The target is a bacterial chorismate mutase.

Target sequence: MIETLKVPDDCATMDEVRAGVDRTDRELVALLERRFGYMRAAARIKQERAAVRDEARKSAVIAAARSDAEARGLPSDAIADIWDRLVEASIAYEFDEWDRLRS

Starting binder sequence: SRVARLRRKIATTQMLIRGLREYVARERGAGMLTPEDAAFYGRADRSLVRRLASLRRQLAAAQ

Computed backbone of the complex, before any changes:
């Protein structure tokens, strides 16, 4: 049983790898919680419902994530696809929040 | 088909380039674009241009 998290390069067993991935996934979800918190703040601040969807901003966010992934040696096209889904989910959430705050 | 998928990827990449450039121009015009952000978005622009060129070569090879 693995009791200590090993960095990727130090893993010697699949149990260590799985433990590392599982912890990383929990950390990723915690970051998503923070990110969606900013969607709630944006919904509070934006005075027009139409302002929730900003296509130029969406393009810039995806391009930035793709570029950072590329610089880090990650599969940049796959990261861009993930970010597109994340941004679209974020926009949908923000619309719902915008409506809720003004109901 | 591969050709249809490549055409969709090309269209998506072109859309990202246009949107990125529109956003950067808007932020620059508003005085909201820091030198660090400008450099970062410049790298992102060049990366997308390279991707578009690669996709166009793949499409040509598939036809």

All structures and effects on binding described here are computer predictions, not measurements.

Q: What does Y23E, in the binder's first helix, do?

A: It brings a large predicted loss, and the starting binder remains the working design. Y23 lies against the target's A56, R57 and A60 and hydrogen-bonds to R57. With glutamate there, the binder cannot be placed reliably. A charge complementary to R57 seems a poor substitute for a ring covering the alanines.

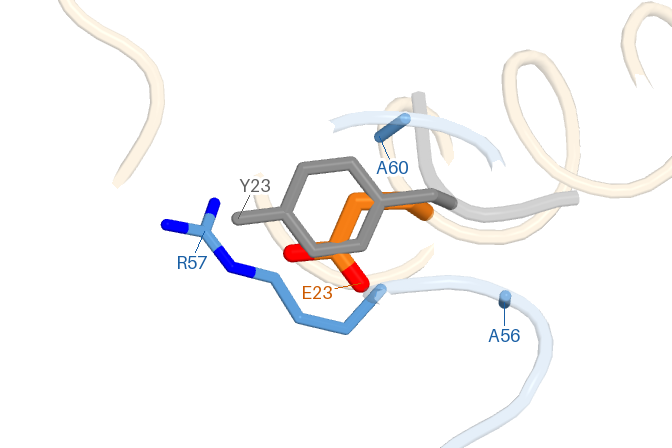
Y23E beside target A56, R57 and A60, with the old side chain gray, the new one orange and target residues blue. Each close-up shows one of several predicted models, with close polar atoms joined by dashes; only those that persist from model to model count as bonds in the text.

Q: What about the opposite charge, Y23R?

A: The predicted effect is strongly negative, so Y23 stays. Again no dependable binding pose emerges. Since both charges fare badly, this site probably wants the broad, uncharged surface of tyrosine.

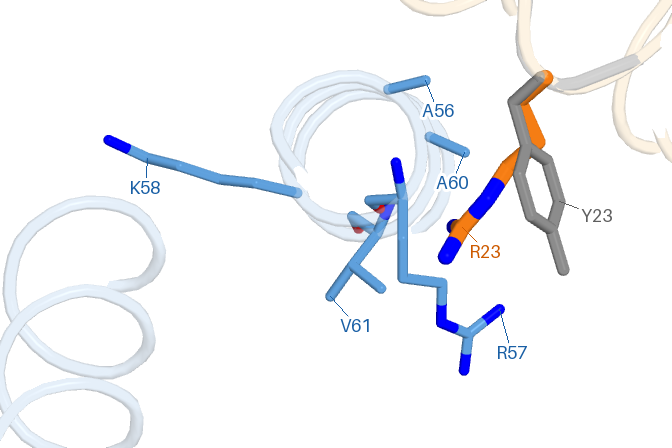
Y23R, laid onto the earlier design's pose, with target A56, R57, K58, A60 and V61.

Q: How does the binder respond to E22K in its first helix together with D37E in its second?

A: The predicted effect is positive, and this variant becomes the working design. K22 rests on target A56 just as E22 did, while position 37 has no lasting contact with the target in either form. The contacts do not explain the gain, and neither mutation can be credited alone.

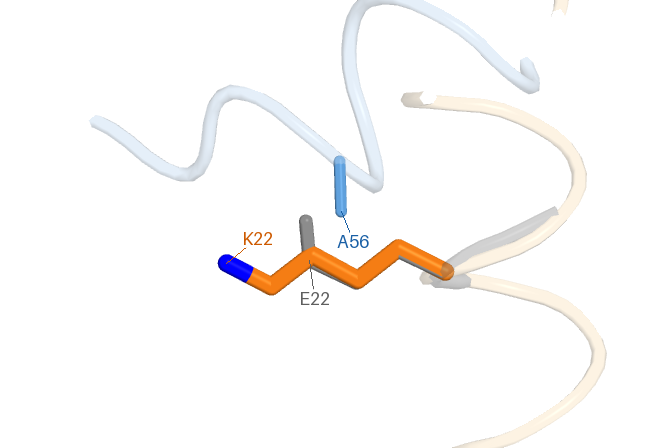
E22K beside target A56.

Q: What happens with R51M, in the binder's second helix?

A: The result is a predicted loss, so R51 is kept. The arginine forms a salt bridge with target D77 and packs against target R66, despite their like charges. Methionine only grazes both. Relieving the repulsion apparently does not pay for the missing salt bridge and packing.

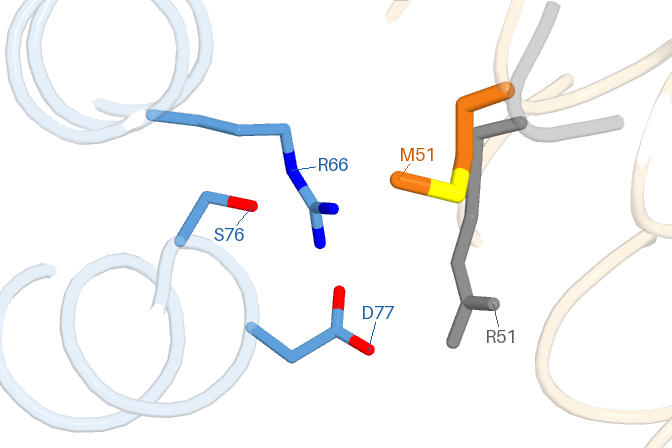
R51M with target R66, S76 and D77.

Q: How does the first-helix pair L16T and K22L fare?

A: Its predicted effect is negative, and both mutations are dropped. L16 packs against target S59 and I62, whereas the shorter, more polar threonine merely brushes S59 and A63. L22 has little of the lysine's contact with target A56, and binder S47 loses its hydrogen bond to target R66. Thinner packing is a plausible cause, though the blame cannot be divided.

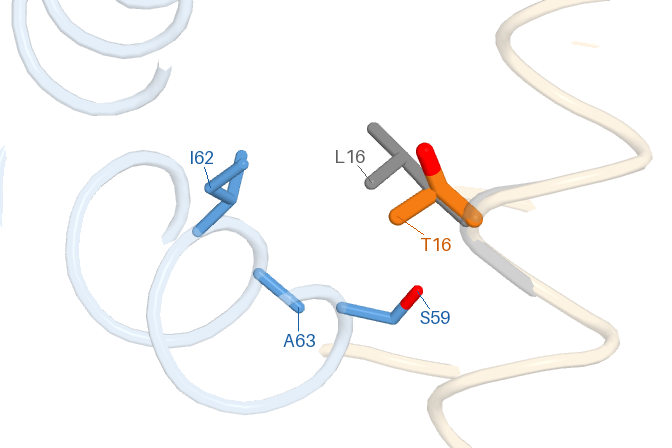
L16T with target S59, I62 and A63.

Q: And L20I combined with F40N, one in each helix?

A: Predicted binding is essentially unchanged, as is the working design. I20 keeps the leucine's contact with target A60 but not A63, and N40 gives up the phenylalanine's packing on target A64. Binder S47 also loses its bond to target R66. Meanwhile, binder Y41 gains a hydrogen bond to target R57 and packing on A60, which may offset these losses.

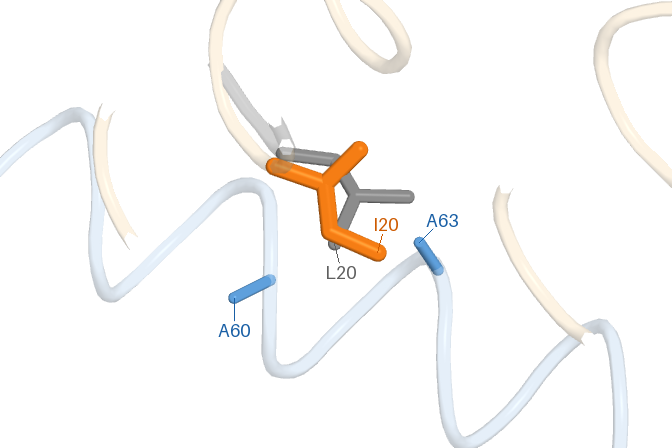
L20I with target A60 and A63.

Q: What comes of T12Y, in the binder's first helix?

A: A predicted gain makes this variant the working design. T12 has no persistent contact with the target, but the longer tyrosine reaches target D84, packing against it and forming a hydrogen bond. Binder F40 also picks up contact with target S67. The benefit likely comes from extending the interface with a side chain whose hydroxyl suits a carboxylate.

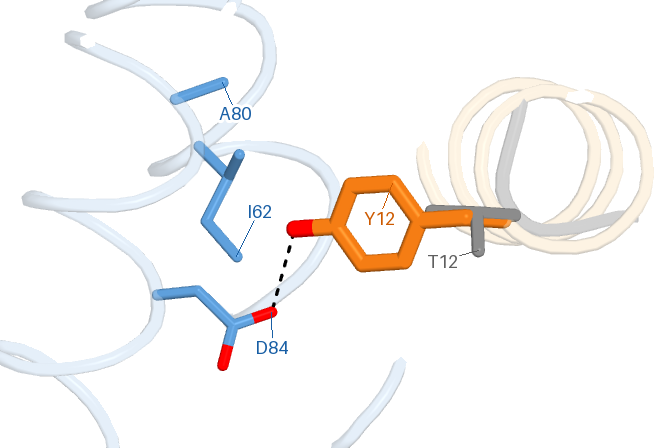
T12Y with target I62, A80 and D84.

Q: What is the effect of R51K?

A: The prediction hardly moves, and the working design keeps R51. Lysine preserves the salt bridge to target D77 but no longer packs against target R66. Set beside the methionine variant, this suggests that the positive charge matters more than that packing.

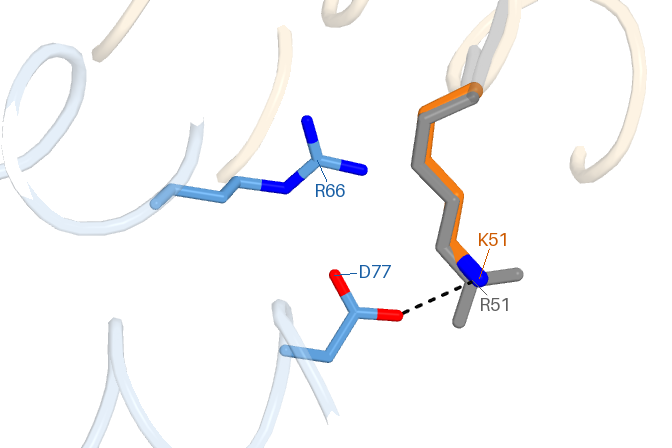
R51K with target R66 and D77.

Q: How do the neighboring first-helix mutations G19I and L20M perform together?

A: They cause a large predicted loss and are discarded. In the working design, G19 lightly touches target A56 and S59, and L20 packs on A60 and A63. The variant has no trustworthy pose. A branched side chain may not fit where glycine lets the helices approach closely, but the methionine could also contribute.

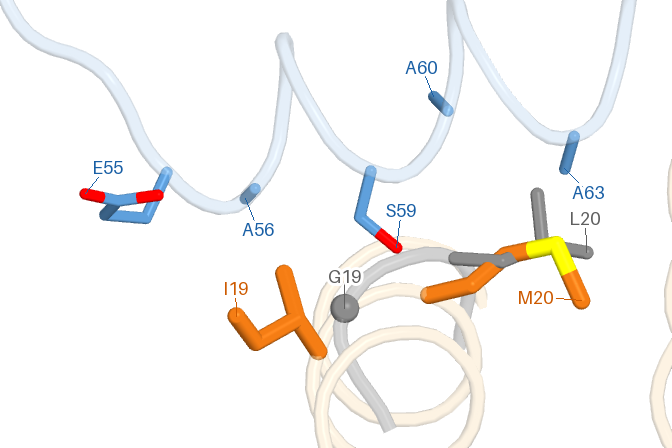
G19I and L20M with target E55, A56, S59, A60 and A63.

Q: What does L48Y do in the binder's second helix?

A: The predicted effect is sharply negative, so L48 remains. Leucine packs against target R66. Tyrosine keeps that contact and adds target A63, but binder R51 stops packing on R66. The ring may crowd this region, although these small changes in contact do not fully account for so large a loss.

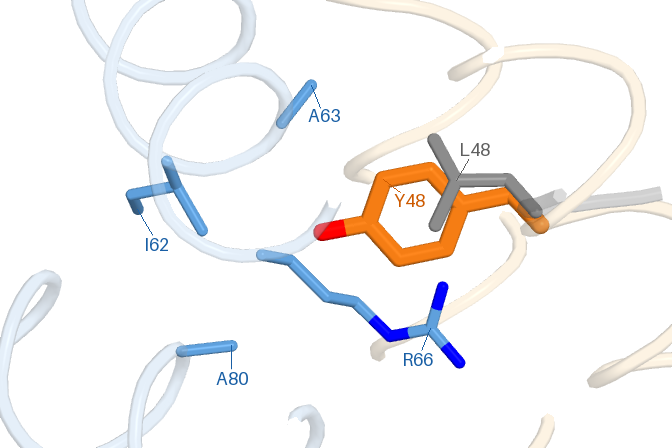
L48Y with target I62, A63, R66 and A80.

Q: What about M15H, in the first helix?

A: The predicted effect is neutral, and the mutation is not carried forward. M15 only skims target S59, and histidine likewise skims E55 and S59. This position appears to sit at the rim of the interface, where neither side chain adds much.

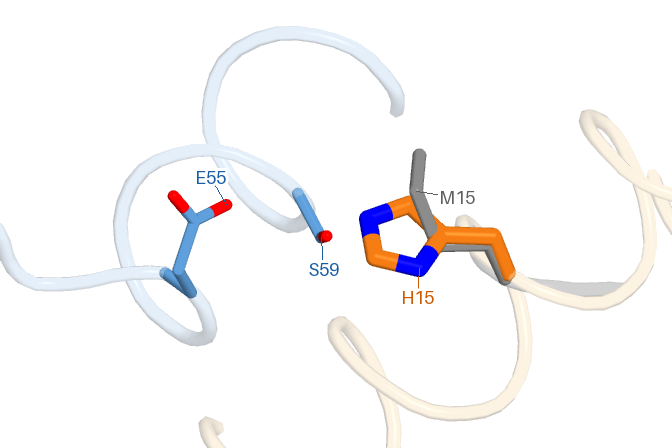
M15H with target E55 and S59.

Q: How does S47H, in the second helix, turn out?

A: It gives a large predicted loss, and S47 is retained. Serine hydrogen-bonds to target R66 and E70. Histidine keeps only the bond to R66, while pressing against R66, S67 and E70. Elsewhere, binder Y12, F40 and L48 lose their packing on target D84, S67 and R66, respectively. The bulkier ring probably shifts the binder, gaining local contact at the expense of the wider fit.

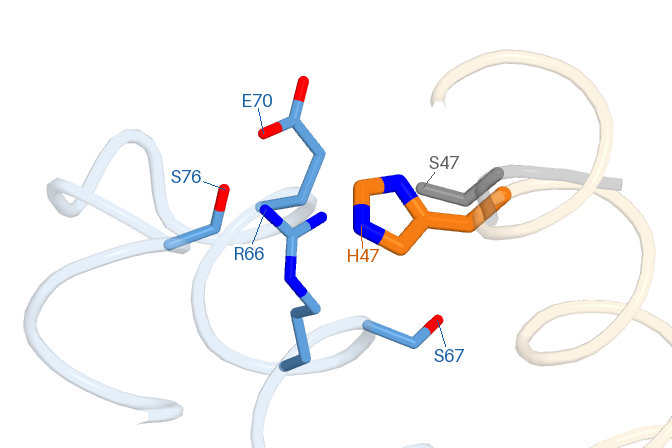
S47H with target R66, S67, E70 and S76.

Q: What follows from removing a second-helix hydroxyl with Y41F?

A: There is no clear predicted change, so Y41 stays. In the working design, this tyrosine makes only glancing contact with target R57, A60 and A64, and phenylalanine does the same with the alanines. The hydroxyl seems to contribute little in this setting.

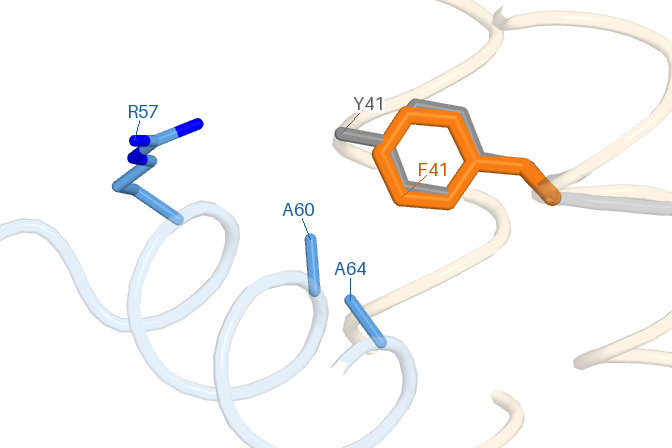
Y41F with target R57, A60 and A64.

Q: And the branched side chain of R51I?

A: The predicted effect is negative, leaving R51 in place. Isoleucine packs on target R66 but cannot form a salt bridge with D77. Binder K9 pairs with D77 instead, yet binder F40 loses its packing on target S67, and binder S47 and L48 lose their hold on R66. Taken together, the methionine, lysine and isoleucine variants point to a preference for positive charge at position 51.

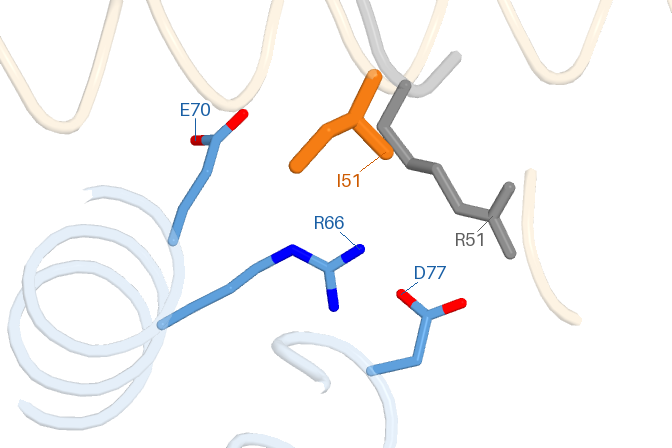
R51I with target R66, E70 and D77.

Q: What happens with F40R, in the second helix?

A: The variant shows a predicted gain and becomes the working design. F40 packs on target A64 and S67, and arginine trades this for a salt bridge with target D68. Binder Y41 also settles onto target A60, and binder R50 forms a salt bridge with target E70. A long, positive side chain appears to suit this acidic stretch better than an aromatic ring.

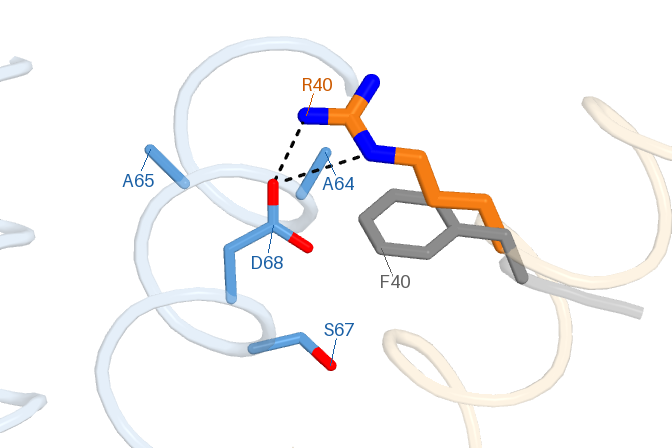
F40R with target A64, A65, S67 and D68.

Q: How do M15S and G19L fare together in the first helix?

A: The predicted loss is large, and neither is kept. S15, like the methionine, scarcely meets target S59. L19 packs against target E55, A56 and S59, and binder L16 and L20 gain backbone hydrogen bonds to S59. However, binder Y12, L20 and L48 lose their packing on target D84, A63 and R66, respectively. Both variants that enlarge G19 fare badly, suggesting a lack of room, though each carries a second mutation.

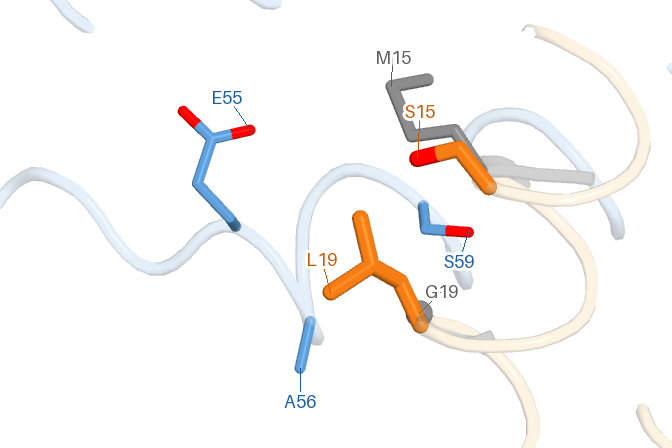
G19L and M15S with target E55, A56 and S59.

Q: What does A44F do in the second helix?

A: Its predicted effect is strongly negative, so A44 stays. Alanine sits against target A63, while phenylalanine spreads over A63, A64 and S67. Binder L20 and Y41 lose their packing on target A63 and A60, respectively, and the salt bridge from binder R50 to target E70 breaks. The ring likely acts as a wedge between closely fitting helices.

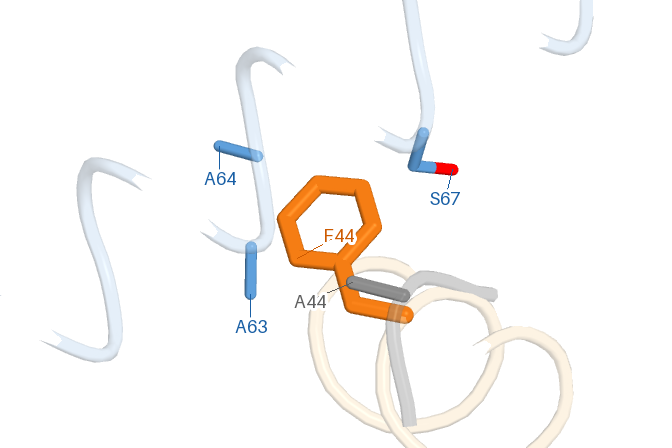
A44F with target A63, A64 and S67.

The best design overall carries T12Y, E22K, D37E and F40R. It shows a large predicted gain over the starting binder, and its interface is modelled with confidence.

Final binder sequence: SRVARLRRKIAYTQMLIRGLRKYVARERGAGMLTPEEAARYGRADRSLVRRLASLRRQLAAAQ

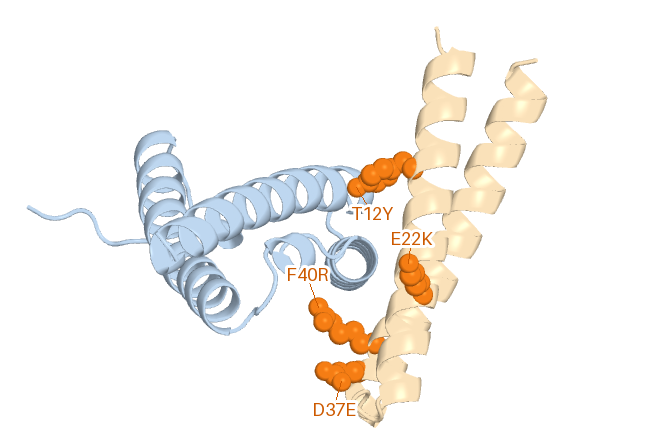
The final complex, with the target pale blue, the binder pale orange and side chains that differ from the start as orange spheres.

The predictions favor a binder that lies close along the target's alanine-rich helix. Binder Y23 supplies an uncharged ring over target A56, R57 and A60, while L16 and L20 provide hydrophobic packing on S59, I62, A60 and A63. Binder K22 rests on target A56, Y41 on A60 and A64, and L48 on R66. Small side chains are favored at binder A44 and S47, the latter hydrogen-bonding to target R66 and E70, and probably at G19 too.

Around this core, the predictions favor partners for the target's acidic residues: binder Y12 for D84, R40 for D68, and arginine or lysine at position 51 for D77. Salt bridges from binder R26 to target D54 and binder R50 to target E70 complete the modelled interface. The changes to avoid are a charge at binder position 23, a nonpolar residue at 51, rings at 44, 47 or 48, and probably bulk at 19. On this surface, a larger side chain can add contacts of its own and still lower predicted binding.